# Nanobody designs against an Actinomycetes integrase

The target is an integrase from Actinomycetes, possibly a single domain of it.

Target sequence: MTLAVVRNLSSSQALRTPQDVEDFEQEIVDQYALSMAAAGLTDGHITTSRAAVVEFARSLPVPLWSASCDDADRFLVELRRSGRCGSHTLATKTALLARFYDFVIVR

Starting nanobody (VHH), numbered sequentially like the target: QVQLVESGGGLVQAGGSLRLSCAASGSISGIFLMGWYRQAPGKQRELVAVINSRGNTKYADSVEGRSTISSDNAKNTVYLQLSSLKPEDTAVYYCNALKSRGFRRGDTYSYWGQGTQVTVSS

In silico complex, binder last:
């Protein structure tokens, strides 16, 4: 029950309010957490991965599913410029975001 | 700030059944994923089953068809029903809960119970 189910829900149910959009973002991220647990990933990895996605979501003016590669690049550049992230932490966050979007994208 | 208490473990003969319980207490609002894991001596901890707040479930291949995870929201308790038990199911079973204060508002937290022993004799 994966990305096809998510796509159907968004197309068949109106996302009428900002709260509806945030609730659907929560559902996607919670399904990602379920998939990571099912793949045998540790609770630490799950919490770190979810935190990276949440941090990215906070930087966006659009829902998670509408973010572009440019949005991700801007986020990572700003983290680097801020000086709060070392280079290996930045690489880790980049990989975590890529893995999240691999989960979200239907191909 | 979340306490998880497992119960229902014990000694059982092969082919038998057990129901494990995990009662959650404390600041339980925001728990979005609960699950059962197990660790046999000399092995890594492994998934058995997980359930999210909407009731979606996933199972490890080793217990698919022989286990059912369920929840009772009124009691804040998650259950694992194991059937057709085999000696290789012998392990300490741990309950895990993942909690968030809300999407876009906080970090995710992980809580573990102390574990309950399941021993399956041949």
């Amino acid at each position: 029950m994966t990305l096809a189910v998510v796509r159907n829900l968004s197309s068949s149910q109106a996302l009428r309010t900002p709260q509806d959009v945030e609730d659907f973002e929560q559902e996607i991220v919670d399904q990602y957490a379920l998939s990571m647990a099912a793949a045998g990933l540790t609770d630490g990895h799950i919490t770190t991965s979810r935190a990276a996605v949440v941090e990215f979501a906070r930087s966006l003016p659009v829902p998670l599913w509408s973010a572009s590669c440019d949005d991700a690049d801007r986020f990572l550049v700003e983290l680097r410029r801020s000086g709060r992230c070392g280079s290996h932490t930045l690489a880790t966050k980049t990989a975590l975001l890529a893995r999240f979007y691999d989960f979200v994208i239907v191909r | 700030q979340v306490q998880l208490v497992e119960s229902g473990g014990g000694l059982v003969q092969a082919g038998g059944s057990l129901r494990l319980s995990c009662a959650a207490s404390g600041s339980i609002s925001g728990i979005f994923l609960m699950g059962w894991y197990r660790q046999a001596p000399g092995k890594q901890r492994e998934l058995v089953a997980v359930i999210n707040s909407r009731g979606n479930t996933k199972y490890a291949d080793s217990v698919e068809g022989r286990s059912t995870i369920s929840s009772d929201n009124a009691k804040n308790t998650v259950y694992l029903q194991l059937s057709s038990l085999k000696p290789e199911d012998t392990a300490v079973y741990y309950c895990n809960a993942l909690k968030s204060r809300g999407f876009r508002r906080g970090d995710t937290y992980s809580y573990w119970g102390q574990g309950t022993q399941v021993t399956v004799s041949s």

Every structure and binding effect described here is a computed prediction rather than a measurement.

## N52→T and D107→E

With N52→T in CDR2 and D107→E in CDR3, the design ranks far higher than the starting nanobody. N52 only grazes the target's L34, whereas T52 rests against it. Threonine's branched side chain carries a methyl group, which plausibly suits a leucine neighbor better than a polar amide does. Position 107 has no stable contact with the target as either aspartate or glutamate.

The visible difference is at position 52, but the changes come together, so neither can take the credit alone. Both are kept, and this design becomes the parent, the best so far, on which the next change is made.

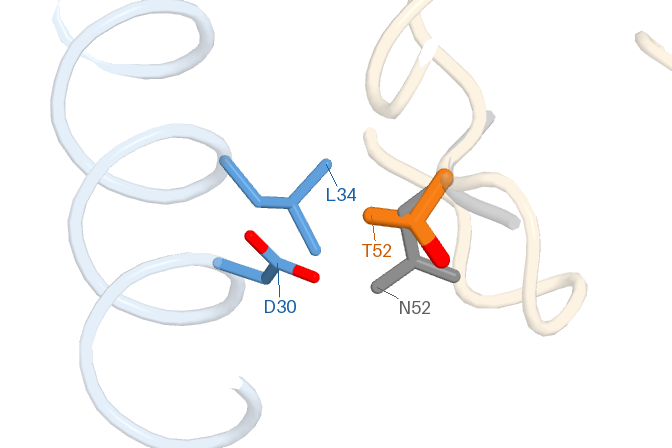
N52→T near the target's D30 and L34, with the old side chain in gray, the new one in orange and target residues in blue. The close-ups each come from a single predicted structure, whose polar contacts are dashed; a bond that most other predictions lack is treated as absent in the text.

## R104→A

The predicted effect of R104→A in CDR3 is strongly negative. In the parent, R104 hydrogen-bonds through its backbone to the target's R58. With alanine, the nanobody cannot be placed reliably on the target.

Alanine has the same backbone groups, so that bond alone does not explain the loss. The arginine may help shape the loop, or its charge may suit the acidic surface nearby: in the starting design it forms a salt bridge with the target's E25. R104 stays.

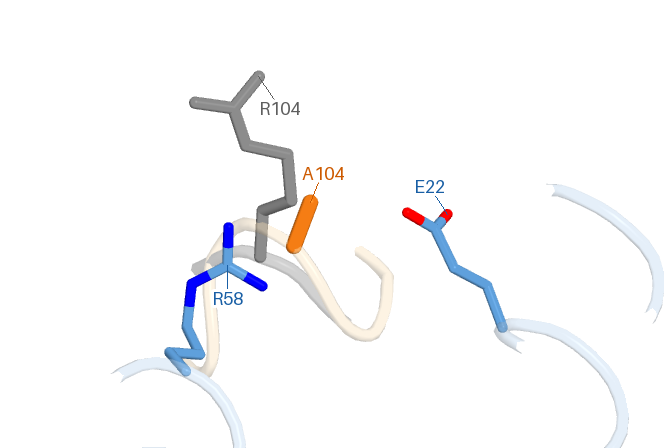
R104→A, shown with the target's E22 and R58.

## F103→L

F103→L, also in CDR3, ranks far lower than the parent. The F103 ring lies among the target's E25, Q26, V29, V54 and A57, and the leucine design has no dependable binding pose. Leucine is still hydrophobic, but it is smaller and lacks a flat face, so it probably cannot span this patch between helices. The change is dropped.

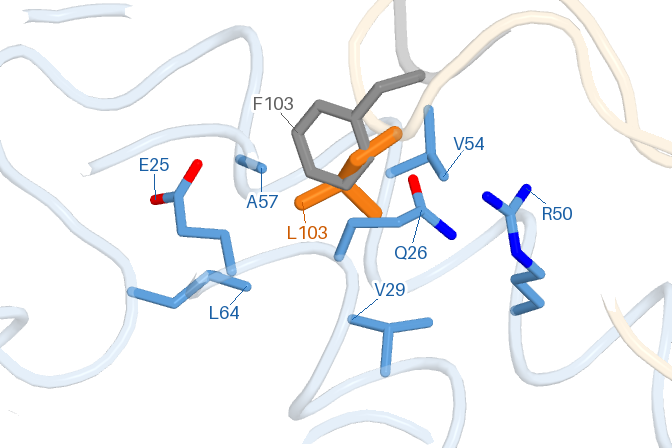
F103→L among the target's E25, Q26, V29, R50, V54, A57 and L64.

## F103→W and S110→A

Combining F103→W with S110→A in CDR3 is computed to be highly unfavorable. No convincing complex emerges, so the new contacts are unknown. Tryptophan enlarges the ring that lies against the target's V29 and V54. Alanine removes the hydroxyl of S110, a residue that touches and hydrogen-bonds to the target's D43. This design by itself cannot tell the two effects apart, and the parent is retained.

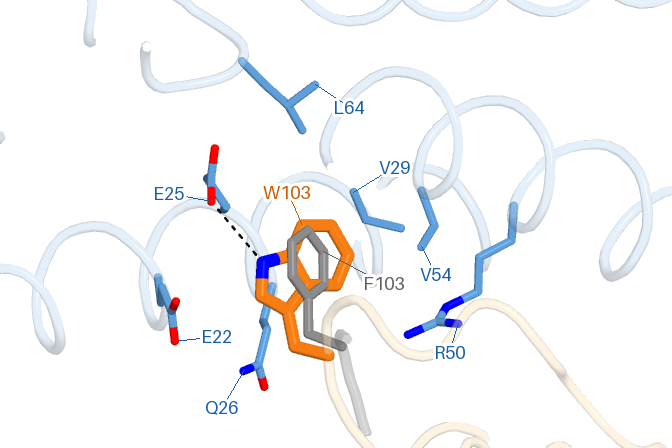
F103→W from the double change, with the target's E22, E25, Q26, V29, R50, V54 and L64.

## F103→W

On its own, F103→W ranks higher than the parent. W103 keeps the contacts with the target's E25, Q26, V29 and V54, gives up A57, and reaches E22 and L64. It also hydrogen-bonds to E25. Considered alongside leucine, this suggests that the patch rewards a broad aromatic surface. This design is the new parent.

The previous design differs from this one only by S110→A, which implicates that change in its large drop. A hydroxyl facing the carboxylate of the target's D43 appears to matter, at least with W103 present.

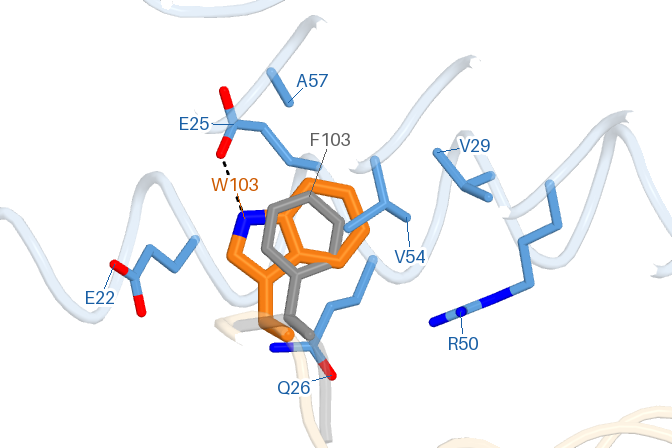
F103→W beside the target's E22, E25, Q26, V29, R50, V54 and A57.

## G106→T

G106→T in CDR3 has a positive predicted effect. Glycine makes only glancing contact with the target's R50, A51, V54 and R58, while threonine settles against A51, V54 and E55. The binder's neighboring R105 also gains a backbone hydrogen bond to the target's R50.

A side chain here probably covers helix surface that glycine leaves bare, and it may restrain the loop as well. T106 is carried forward in the parent.

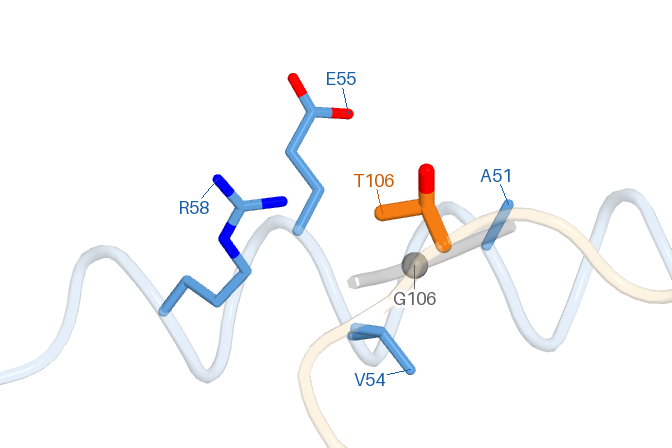
G106→T facing the target's A51, V54, E55 and R58.

## S100→Q

With S100→Q in CDR3, the ranking is essentially unchanged. Serine hydrogen-bonds to the target's R50, and the longer glutamine lies against that arginine instead. The added contact may offset the lost bond, or the bond may contribute little. The parent keeps S100.

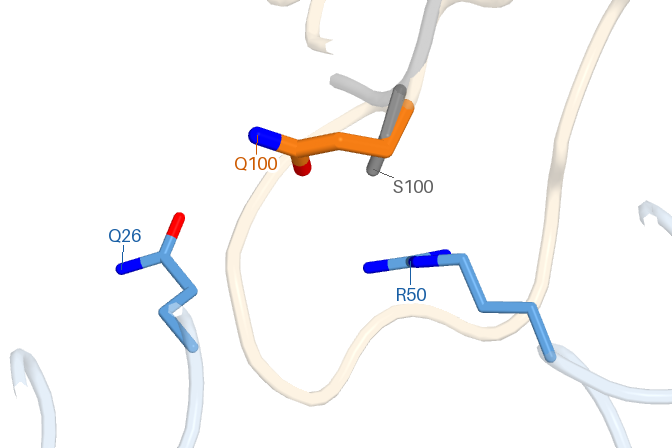
S100→Q near the target's Q26 and R50.

## T106→L

T106→L is computed to be about neutral. Leucine keeps the contacts with the target's V54 and E55 but loses A51. Elsewhere, the binder's R104 gains a hydrogen bond to the backbone of the target's A57, and the binder's N56 loses its close packing with the target's Q31.

Since leucine does about as well as threonine, the benefit over glycine probably comes from having a side chain against the helix, with no special need for a hydroxyl. T106 remains.

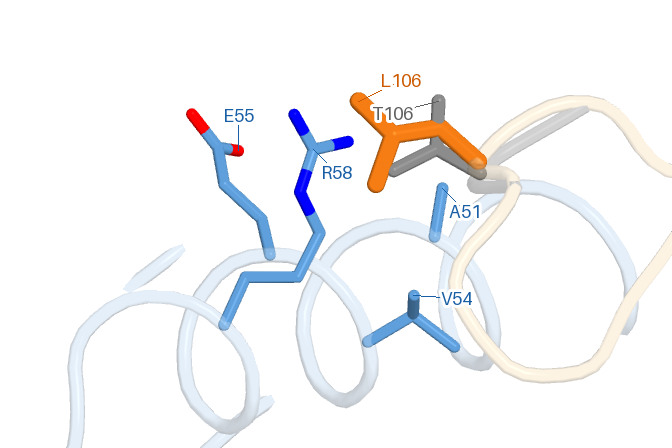
T106→L with the target's A51, V54, E55 and R58.

## T52→D and T106→G

The design carrying T52→D in CDR2 and T106→G in CDR3 ranks far lower. D52 trades threonine's contact with the target's L34 for a hydrogen bond to Q31, and the binder's N56 loses both its bond and its packing with that glutamine. G106 leaves the target's A51, V54 and E55 and merely brushes R58. The binder's R105 loses its backbone bond to the target's R50, although R104 gains a salt bridge with the target's E25.

Restoring glycine undoes an earlier gain and likely accounts for part of the drop. A carboxylate beside the hydrophobic L34 may add to it, but that change is not tested alone. Neither is kept.

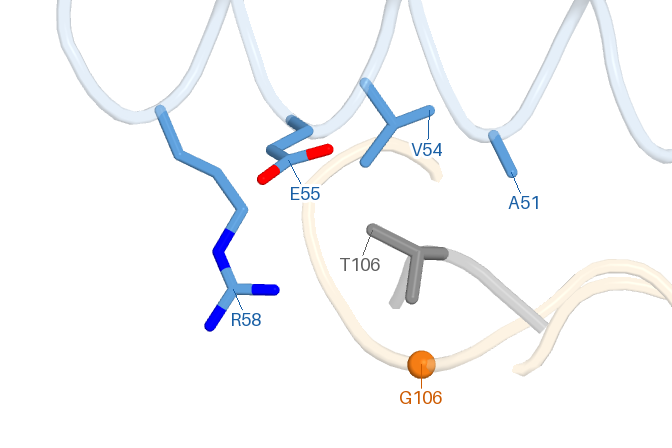
T106→G from the double change, with the target's A51, V54, E55 and R58.

## F32→H and K58→L

For F32→H in CDR1 together with K58→L in CDR2, the predicted effect is strongly negative. In the parent, F32 sits against the target's D30 and R50, and K58 lies along the target's L34 and A38. The variant has no well-defined pose.

Histidine offers a smaller, more polar ring, while leucine lacks the reach and charge of lysine. Either could be responsible, and both are discarded.

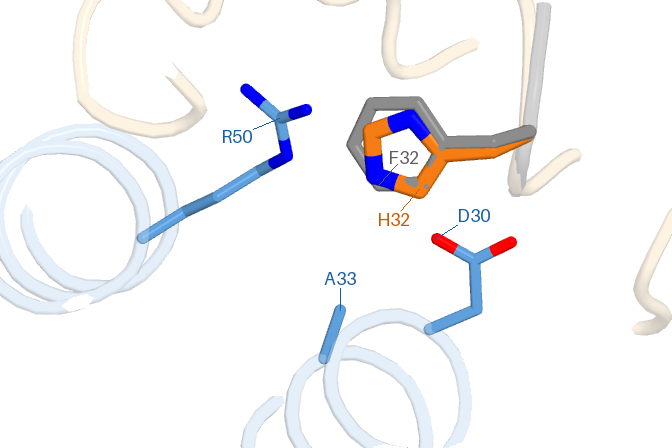
F32→H, with the variant laid onto the parent's pose, near the target's D30, A33 and R50.

## F32→N and T106→F

F32→N paired with T106→F is computed to be very unfavorable, and the position of the nanobody becomes uncertain. Asparagine removes the ring that meets the target's D30 and R50. Phenylalanine puts a rigid, bulky group where threonine fits against the target's A51, V54 and E55. Lost packing at the first site and crowding at the second are both possible causes. The parent stands.

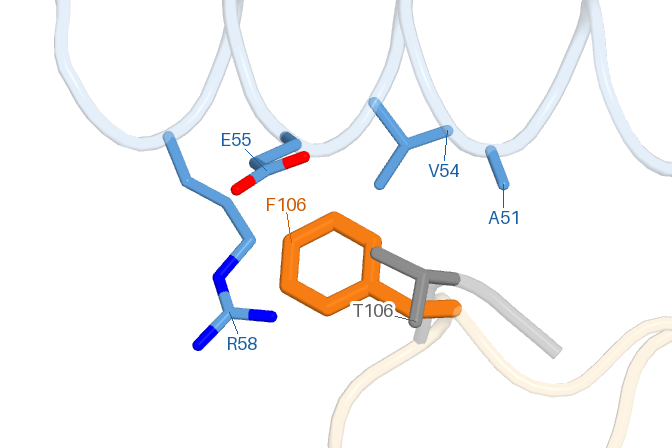
T106→F, with the variant laid onto the parent's pose, beside the target's A51, V54, E55 and R58.

## N56→L

N56→L in CDR2 ranks about level with the parent. Asparagine both touches and hydrogen-bonds to the target's Q31. Leucine, which is similar in size, keeps the contact without the bond. That bond therefore seems dispensable, though leucine brings no advantage and is not adopted.

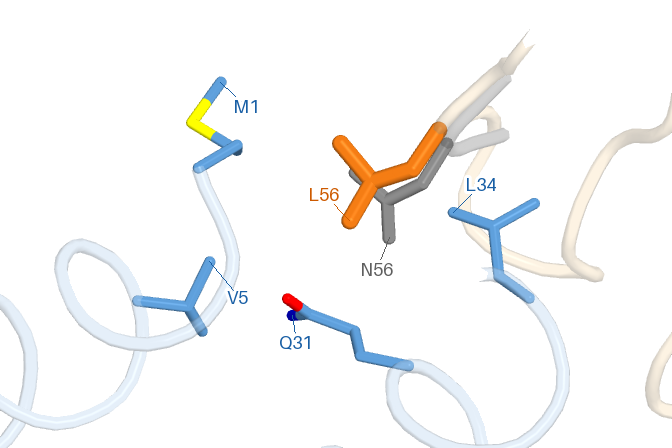
N56→L near the target's M1, V5, Q31 and L34.

## R54→T and E107→Y

Making R54→T in CDR2 and E107→Y in CDR3 has a large negative predicted effect. In the parent, R54 lies against the target's E27, and E107 only skims the target's R50. The variant yields no trustworthy model of the complex.

Threonine removes a long, positive side chain from an acidic part of the target, while tyrosine replaces a negative charge near an arginine with a bulky ring. The two costs cannot be separated, and neither change is retained.

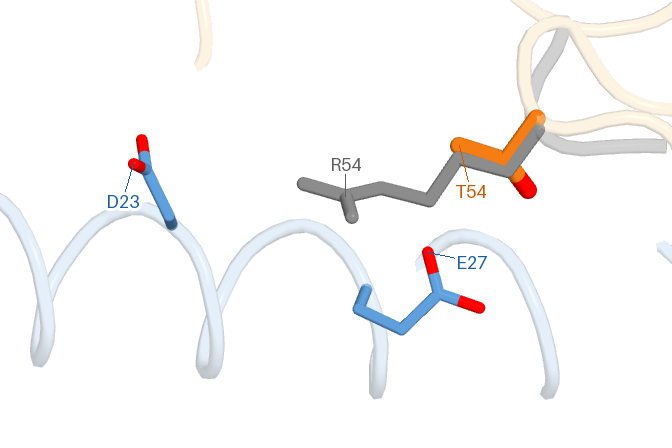
R54→T beside the target's D23 and E27.

## F32→L

As a single change, F32→L ranks far lower. The parent's ring meets the target's D30 and R50, but with leucine no reliable binding arrangement is found. Hydrophobicity alone seems insufficient here. A flat aromatic face may be needed to lie against the arginine, which could also help explain the earlier double changes containing H32 and N32. F32 is kept.

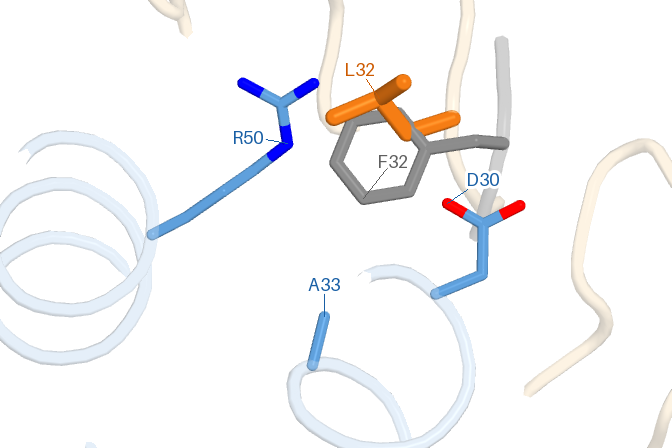
F32→L with the target's D30, A33 and R50.

## F32→Y

F32→Y has little net predicted effect. Tyrosine stays against the target's R50 and touches A33 in place of D30. The hydrogen bonds from the binder's S100, T108 and R105 backbone to the target's R50 all disappear.

Holding its rank despite those losses suggests that a six-membered aromatic ring at position 32 matters more than the exact bonding around R50. With no gain, the parent keeps phenylalanine.

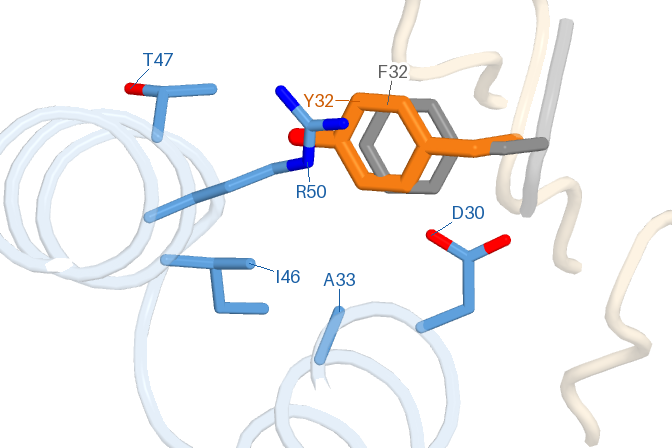
F32→Y among the target's D30, A33, I46, T47 and R50.

## R105→D and T106→G

Together, R105→D and T106→G in CDR3 are computed to be unfavorable. R105's backbone bond to the target's R50 is lost, and D105 makes only faint contact with the target's R58. G106 hardly reaches the target's A51 and V54, although the binder's R104 gains a hydrogen bond to the backbone of the target's A57.

Returning to glycine could explain the drop by itself, so this design says little about the charge reversal at position 105. The parent is unchanged.

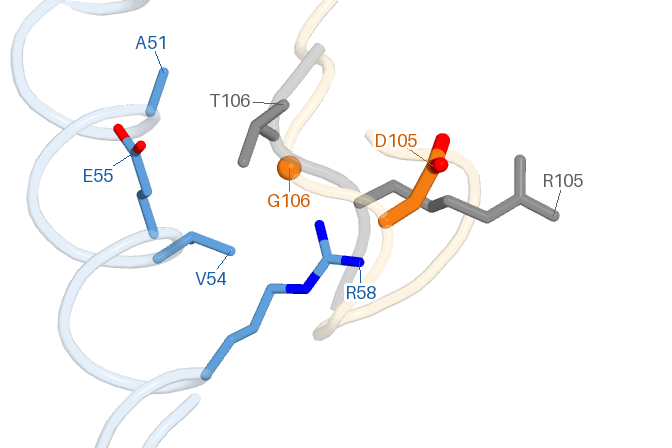
R105→D and T106→G, shown with the target's A51, V54, E55 and R58.

## The resulting design

The best design carries N52→T, D107→E, F103→W and G106→T. It ranks far higher than the starting nanobody, and its interface is predicted with confidence.

Final sequence: QVQLVESGGGLVQAGGSLRLSCAASGSISGIFLMGWYRQAPGKQRELVAVITSRGNTKYADSVEGRSTISSDNAKNTVYLQLSSLKPEDTAVYYCNALKSRGWRRTETYSYWGQGTQVTVSS

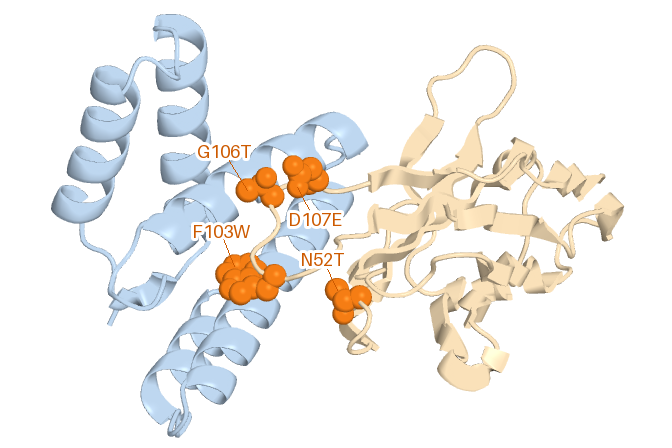
The whole final complex, with the target in pale blue, the binder in pale orange and the side chains that differ from the start as orange spheres.

## What this target wants from a binder

The predictions favor aromatic side chains at two binder positions against this helical surface. Position 103 does best with tryptophan, spread over the target's V29, V54, L64 and nearby polar residues. Position 32 accepts phenylalanine or tyrosine against the target's R50. In CDR3, the models also favor arginine at 104, threonine or leucine at 106 against the target's V54 and E55, and serine at 110, which joins the binder's W112 in bonding to the target's D43.

The target's L34 is covered by the binder's L33, V50, T52 and K58. T52, R54, K58 and E107 are reasonable to keep, though the evidence for each comes only from paired changes. Positions 56 and 100 are more forgiving, each tolerating a substitution that gives up a hydrogen bond.

The predictions argue against leucine at 32 or 103, alanine at 104 or 110, and glycine at 106. Histidine or asparagine at 32, aspartate at 52 or 105, and phenylalanine at 106 appear only in lower-ranking pairs, so their individual costs remain uncertain.